Side-chain replacements in a minibinder against a dTTP/UTP pyrophosphatase

The binder covers a largely helical surface of a Bacteroidota dTTP/UTP pyrophosphatase, where aromatic and aliphatic side chains lie among polar groups and short loops. Its 65 residues form two helices, both of which meet this surface. All structures and binding effects described here come from computation, not from measurement.

Target sequence: MKIILASGSPRRKELLSGLNVDFEIRLLPGIDESYPDDLPVQEISEFIARKKSSAYKGSISCDELVITADTIVVIDGKVLGKPVDAEEACSMLRLISGRTHQVITGVCLMTKEQERVFSVETDVTFKKLSESEIEYYVEHYKPFDKAGAYGIQEWIGFIGVESIQGSYFNVMGLPVQRIYSELLAFQNSM

Starting binder sequence: SREERRRLALEKFQKAQQEMSKEYNEASKAYEENKTEESKKAFDEFQKKFLERMPKVFAAFLAAQ

Computed backbone of the complex, before any changes:
Amino acid sequence: MKIILASGSPRRKELLSGLNVDFEIRLLPGIDESYPDDLPVQEISEFIARKKSSAYKGSISCDELVITADTIVVIDGKVLGKPVDAEEACSMLRLISGRTHQVITGVCLMTKEQERVFSVETDVTFKKLSESEIEYYVEHYKPFDKAGAYGIQEWIGFIGVESIQGSYFNVMGLPVQRIYSELLAFQNSM
Amino acid sequence: SREERRRLALEKFQKAQQEMSKEYNEASKAYEENKTEESKKAFDEFQKKFLERMPKVFAAFLAAQ
């Protein structure tokens, strides 16, 4: 079984590499990641992961398994996406400052014949961040490619995260421990 | 067991991260309470060492997986 990681995220590539499985990157252009406005928050990341995966179904061979993932940050029942600029990044960090939010990653494992879709949720609690800390992080780390405007492995995670309930790697963008167990279960069902 | 080593590695990483967070908060507070050119330089030197240590702590965690 040849594993295909369908993600351009350097973080996801690094995380999957830690499982010591052979895989390759494959990216299809123009995949629509939109979702219905009325989806429950808990279903959004799985929906997007499955939607991304379906784009690959016509191009994979019978011995290929595709992994897609989608990570969202949730606070007050609202999804924080990727900030479009520094102002939005600071606003997102002010919103999560001194509070607990949820990081939810949906994952789809798909072959021509079957799929497994699941999500992993992690609670992350931040200390109250000062304005200077927020401005410093956004200026120097430019977190515009990250849901919720932060990467937990970066400086802000060392100075600002008080606690985590769940998987640390899930917050980085890929729940690799869960993926490993699902890969074993997927292979055994074949 | 590998699972036990992974659990211990995560605990060690989180403990180091908490200790570093405490050190940062103490240094930041010291500067905030006495803002001079000298205390700014001291805090900047602390930050430089902090930033050098961060990737080493994370790399040690990854290597223990």
């Amino acid at each position: 079984m040849k594993i295909i990681l369908a993600s351009g995220s350097p973080r996801r590539k690094e995380l999957l590499s830690g499982l010591n499985v052979d895989f390759e990157i494959r990216l299809l252009p123009g995949i629509d990641e939109s979702y219905p406005d009325d989806l429950p928050v808990q279903e959004i990341s799985e929906f997007i992961a499955r939607k991304k995966s379906s784009a690959y179904k016509g191009s994979i061979s019978c011995d290929e398994l595709v992994i897609t993932a989608d990570t969202i940050v949730v606070i007050d029942g609202k999804v924080l996406g990727k900030p479009v600029d520094a102002e939005e990044a600071c606003s997102m960090l002010r919103l999560i400052s001194g509070r607990t939010h949820q990081v939810i990653t949906g994952v789809c494992l798909m072959t021509k014949e079957q799929e497994r879709v699941f999500s992993v949720e992690t609670d992350v609690t931040f200390k109250k961040l000062s304005e200077s800390e927020i401005e410093y992080y956004v200026e120097h780390y430019k977190p515009f490619d990250k849901a919720g405007a932060y990467g937990i492995q970066e400086w802000i995670g060392f100075i600002g995260v008080e606690s985590i309930q769940g998987s640390y790697f899930n917050v980085m963008g890929l729940p690799v421990q869960r993926i490993y167990s699902e890969l074993l279960a997927f292979q055994n069902s074949m | 067991s590998r699972e036990e080593r992974r659990r211990l590695a995560l605990e060690k990483f989180q403990k180091a991260q908490q200790e570093m967070s405490k050190e940062y908060n103490e240094a930041s507070k010291a500067y905030e309470e006495n803002k001079t050119e000298e205390s700014k330089k001291a805090f900047d030197e602390f930050q430089k060492k902090f930033l050098e240590r961060m990737p080493k702590v994370f790399a040690a965690f990854l290597a223990a997986q």

Each candidate is compared with the parent sequence, the best design up to that point.

The first candidate combines F13D and N25Y in helix 1 of the binder with Q47M in helix 2. In the parent, F13 lies against target F158 and Y168, N25 hydrogen-bonds to target K127, and Q47 grazes target Y136 and W155. Predicted binding suffers severely. No reliable complex emerges, and the candidate is dropped. Placing a carboxylate beside two aromatic rings could be costly, but the three effects cannot be separated here.

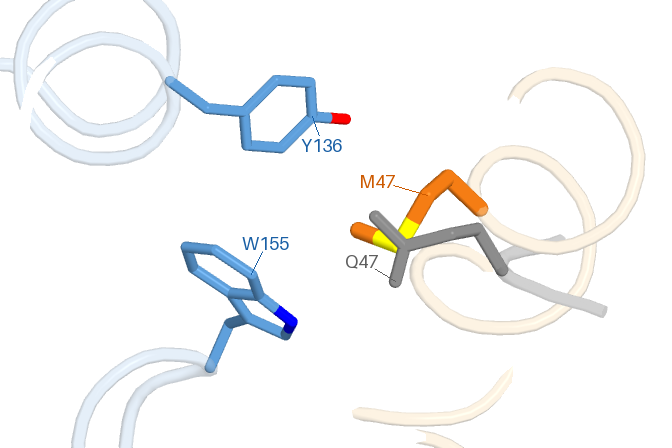
Q47M near target Y136 and W155, with the old side chain in gray, the new one in orange and target residues in blue. Each close-up shows one of several predicted models, with close polar atoms joined by dashes; the text follows the consensus of the predictions, so the two can differ.

The next candidate carries only N25Y and Q47M, again replacing the partner of target K127 and the glutamine near Y136 and W155. The prediction is a regression from the parent sequence. M47 rests against target W155, but Y25 finds no lasting partner, and binder Q17 loses its hydrogen bond to the target G157 backbone. The added nonpolar contact apparently fails to repay the lost polar ones. The milder setback also suggests that F13D did additional harm before.

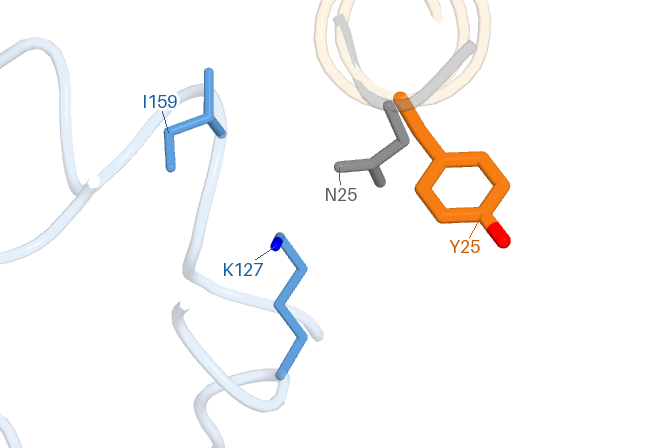
N25Y with target K127 and I159.

S21F, Q47I and F61A are tried together. Binder S21 hydrogen-bonds to the target I159 backbone, Q47 lies at the edge of target Y136 and W155, and F61, in helix 2, covers target Y168 and F169. This binder is expected to be far inferior to the parent, and it cannot be placed with confidence. A ring at 21 may crowd the target backbone, while alanine at 61 removes an aromatic surface; either could contribute.

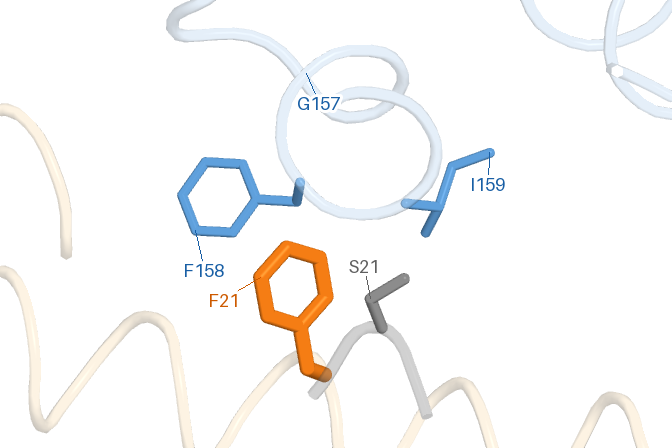
S21F beside target G157, F158 and I159.

R2V, Q17R and Q18H all fall in helix 1. R2 has no persistent target contact, Q17 bonds to the target G157 backbone and touches F158, and Q18 brushes target E162. The variant is predicted to enhance affinity and becomes the parent. R17 keeps both interactions of the glutamine and also reaches target V161, hydrogen-bonding to its backbone. V2 stays clear of the target, and H18 only skims V161 and E162. Arginine, long and rich in hydrogen-bond donors, is the likeliest source of the gain, though it is not tested alone.

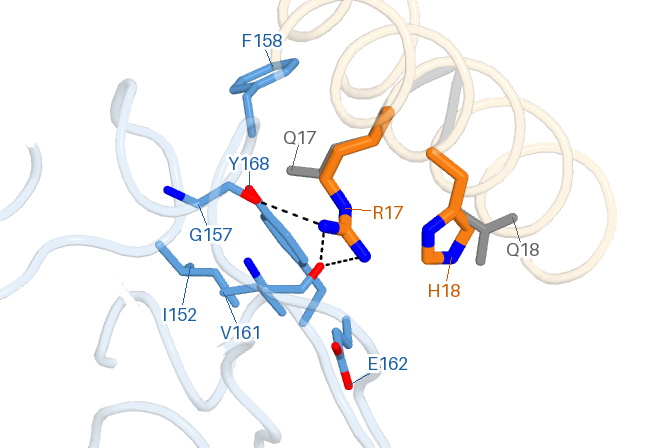
Q17R and Q18H among target G157, F158, V161 and E162.

The following candidate pairs R6M in helix 1 with M54I in helix 2. R6 touches target Q177, and M54 sits against target W155 and F158. In the model, the binder outperforms the parent, and both replacements are carried forward. I54 keeps the same partners, while M6 adds target L19 and F169 to Q177. Binder V2 and E3 now meet target Y180, and R5 bonds to the G18 backbone. In exchange, binder S21 loses its bond to I159, and L62 and Q65 leave F169. Methionine plausibly seats the start of helix 1 on a nonpolar patch, although I54 may share the credit.

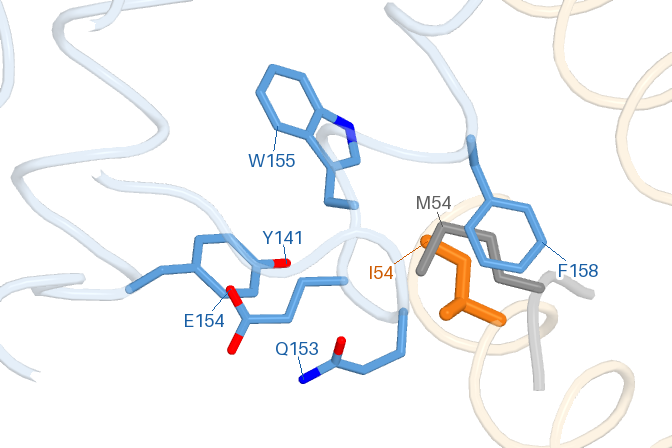
M54I with target W155 and F158.

L10F, F13D and F50L alter both helices. Binder L10 contacts target Y168, F13 contacts F158 and Y168, and F50 spans W155, F158 and I159. Computed binding deteriorates sharply, leaving no dependable pose, and the parent stands. The aspartate is again suspect, but the other two replacements remain unresolved.

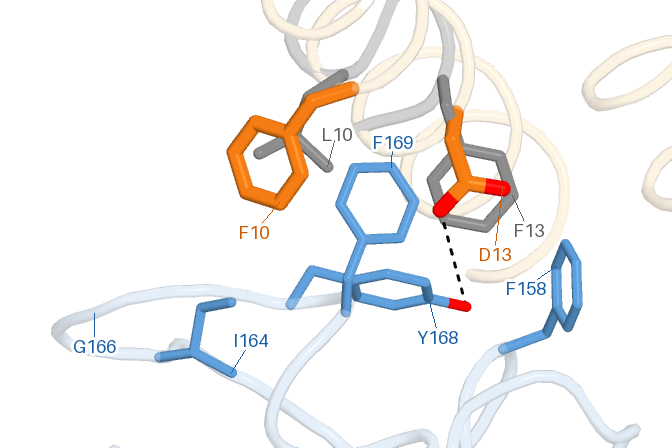
L10F and F13D near target F158, Y168 and F169.

N25Y and Q47M are now applied to the updated parent, in which N25 bonds to target K127 and Q47 bonds to target W155. The modelled result is a step backward. Y25 makes only glancing contact with K127, and M47 lies along Y136 and W155. Two hydrogen bonds are traded for nonpolar contact, seemingly at a net loss.

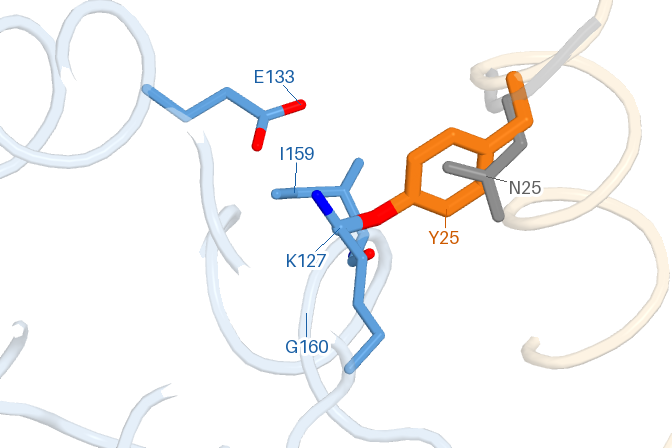
N25Y with target K127, E133 and I159.

F50K replaces just the helix 2 ring that spans target W155, F158 and I159. The prediction puts this binder far below the parent, with no credible bound arrangement. Lysine would have to shed water from its charged tip among three hydrophobic side chains, which probably explains the loss.

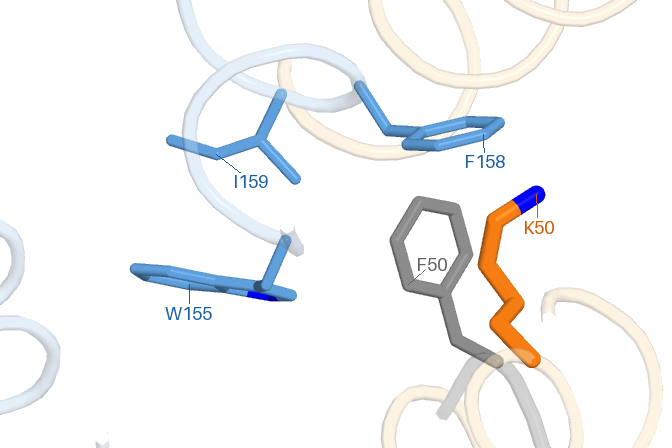
F50K, laid onto the earlier design's pose, with target W155, F158 and I159.

L51N changes the neighboring binder residue, a leucine resting on target W155. The variant is predicted to preserve affinity, and the parent is retained. N51 gives up that contact and hydrogen-bonds to target Y136. This position appears to lie on the rim of the hydrophobic patch, where a polar interaction can substitute for packing.

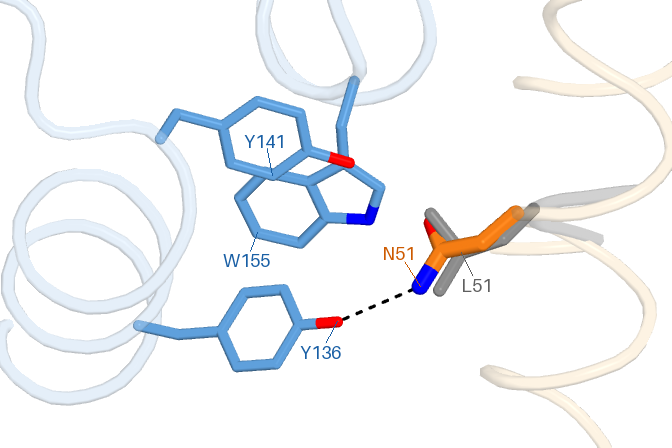
L51N near target Y136, Y141 and W155.

Another candidate combines F13Y, Q47M and Q65M. F13 contacts target F158 and Y168, Q47 bonds to W155, and Q65, the binder's terminal residue, touches target G18. By computation it performs like the parent and is not adopted. Y13 keeps both aromatic partners and adds a hydrogen bond to Y168; M47 meets Y136 and W155, and M65 meets L15, G18 and F169. Binder L10 gains F169, while F61 exchanges Y168 for M172. The added contacts bring no evident net benefit. Since Q47M is tolerated here, suspicion for the earlier paired losses leans toward N25Y.

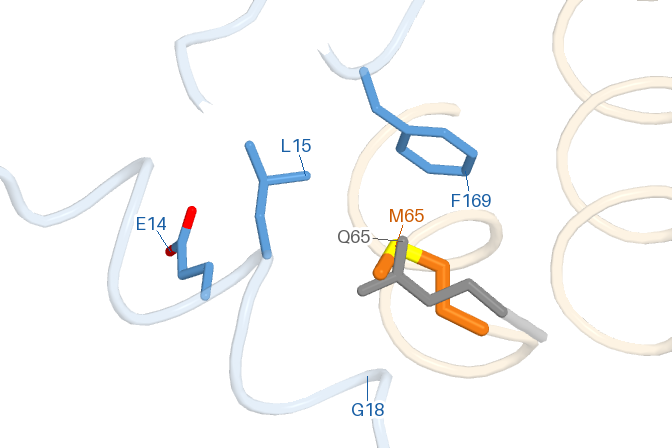
Q65M with target E14, L15, G18 and F169.

F58N replaces a helix 2 ring that lies against target Q153 and M172. Predicted binding improves, and this candidate becomes the parent. N58 hydrogen-bonds to the backbone of Q153, in a target loop, and touches F158. A small amide can satisfy a backbone polar group that phenylalanine can only cover, which may outweigh the lost hydrophobic surface.

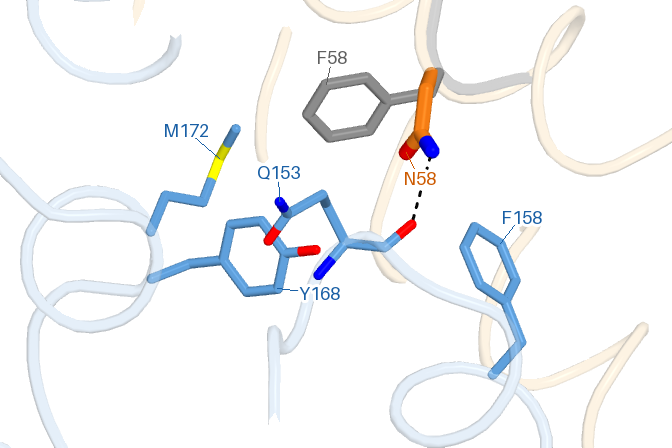
F58N among target Q153, F158, Y168 and M172.

L51R and V57A modify helix 2, where L51 touches target W155 and V57 touches target F158. The calculation shows essentially no change, so neither is kept. R51 lies along target Y136 and hydrogen-bonds to it, and A57 still reaches F158. Position 51 again seems to accept a polar residue, and 57 may need little bulk.

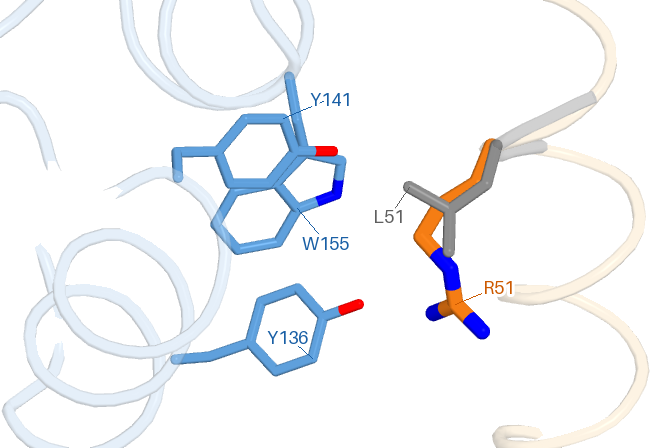
L51R near target Y136, Y141 and W155.

F13I replaces the binder ring that contacts target F158 and Y168. This binder is expected to be on par with the parent, which stays in place. I13 touches only Y168. Binder M6, L10 and R17 gain contacts with target V176, F169 and Y168, respectively, while S21 loses a bond to the F158 backbone. Aromaticity thus seems dispensable at 13, perhaps because neighboring residues compensate.

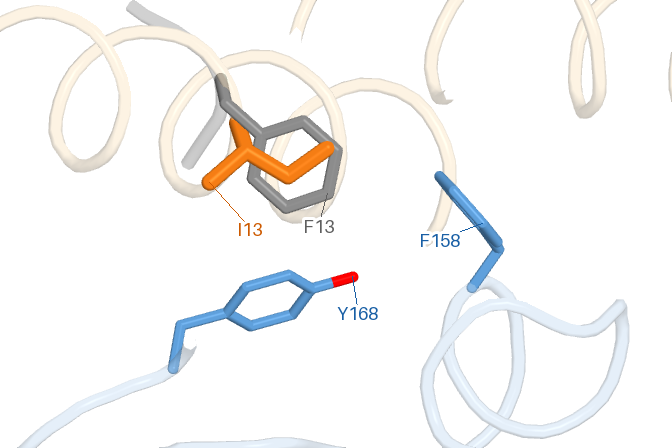
F13I with target F158 and Y168.

S21T and F50M come as a pair. Binder S21 bonds to the target F158 backbone, and F50 covers W155, F158 and I159. Affinity is predicted to remain about the same, and the pair is set aside. T21 keeps the hydrogen bond, adds one between the two backbones and touches I159. M50 loses W155 but retains F158 and I159. Unlike lysine, methionine presumably preserves the nonpolar character this site needs.

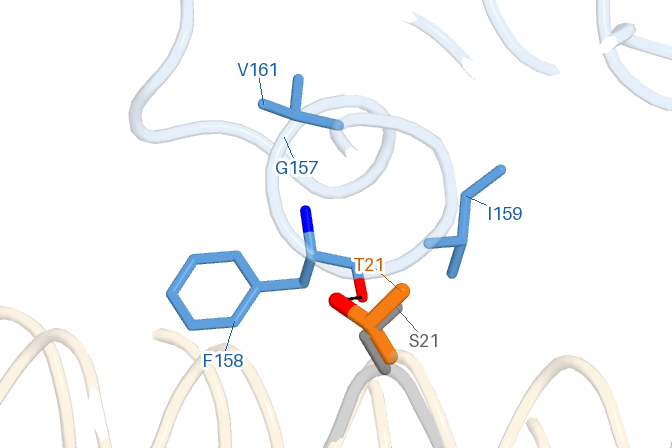
S21T beside target G157, F158, I159 and V161.

F13D is tested alone, removing the ring that meets target F158 and Y168. The modelled binder underperforms the parent by a wide margin. Its pose shifts, D13 scarcely reaches Y168, and binder R17 and S21 lose their hydrogen bonds to the target backbone. Since isoleucine and tyrosine are tolerated, the likely fault is a short, charged side chain in a hydrophobic site. This replacement could account for both earlier failures that contained it.

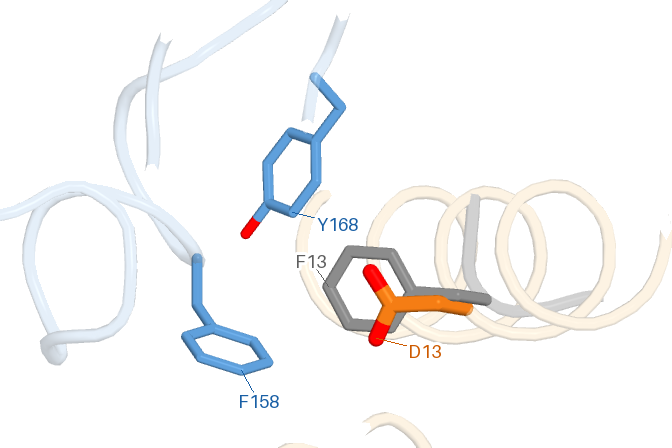
F13D with target F158 and Y168.

Y24F in helix 1 is combined with F61Q in helix 2. Y24 hydrogen-bonds to target E133 and lies against E133, W155 and I159, while F61 covers target Y168 and F169. Predicted binding falls steeply, and no trustworthy complex is obtained. Losing the hydroxyl at 24, the ring at 61, or both could be responsible.

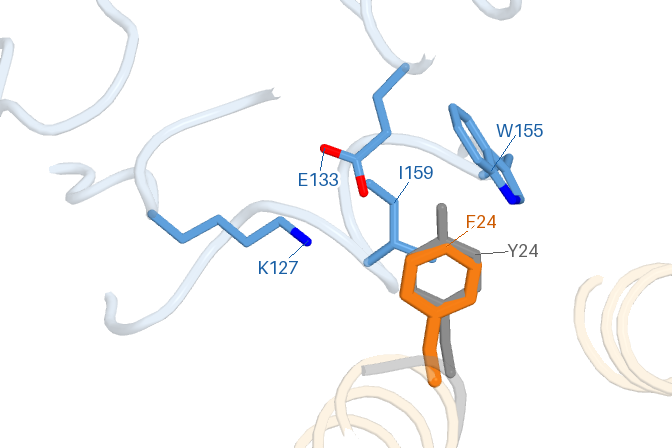
Y24F among target K127, E133, W155 and I159.

The best design overall is the F58N candidate, which also carries R2V, R6M, Q17R, Q18H and M54I. It is predicted to bind far better than the starting design, through a confidently modelled interface.

Final binder sequence: SVEERMRLALEKFQKARHEMSKEYNEASKAYEENKTEESKKAFDEFQKKFLERIPKVNAAFLAAQ

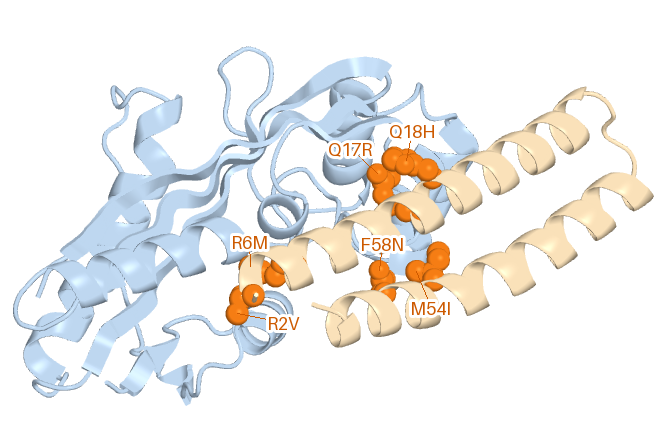
The final complex, with the target in pale blue, the binder in pale orange and side chains that differ from the start as orange spheres.

The predictions favor a binder that covers target W155, F158, I159, Y168 and F169 with hydrophobic side chains. Binder positions 13 and 50 are the clearest cases: phenylalanine serves at both, isoleucine at 13 and methionine at 50 appear acceptable, and aspartate at 13 or lysine at 50 should be avoided. Methionine at 6 and isoleucine at 54 are favored as a pair. Y24 and F61 are prudent to keep, and a bulky ring at 21 is best left out, although this evidence comes only from combined replacements.

Around that core, the predictions favor polar side chains that reach the target backbone: asparagine at 58 for Q153, probably arginine at 17 for G157 and V161, and serine or threonine at 21 for F158. Asparagine at 25, bonded to target K127, appears preferable to tyrosine. Position 51 accepts leucine, asparagine or arginine, while extra nonpolar contact at 47 and 65 shows no predicted advantage.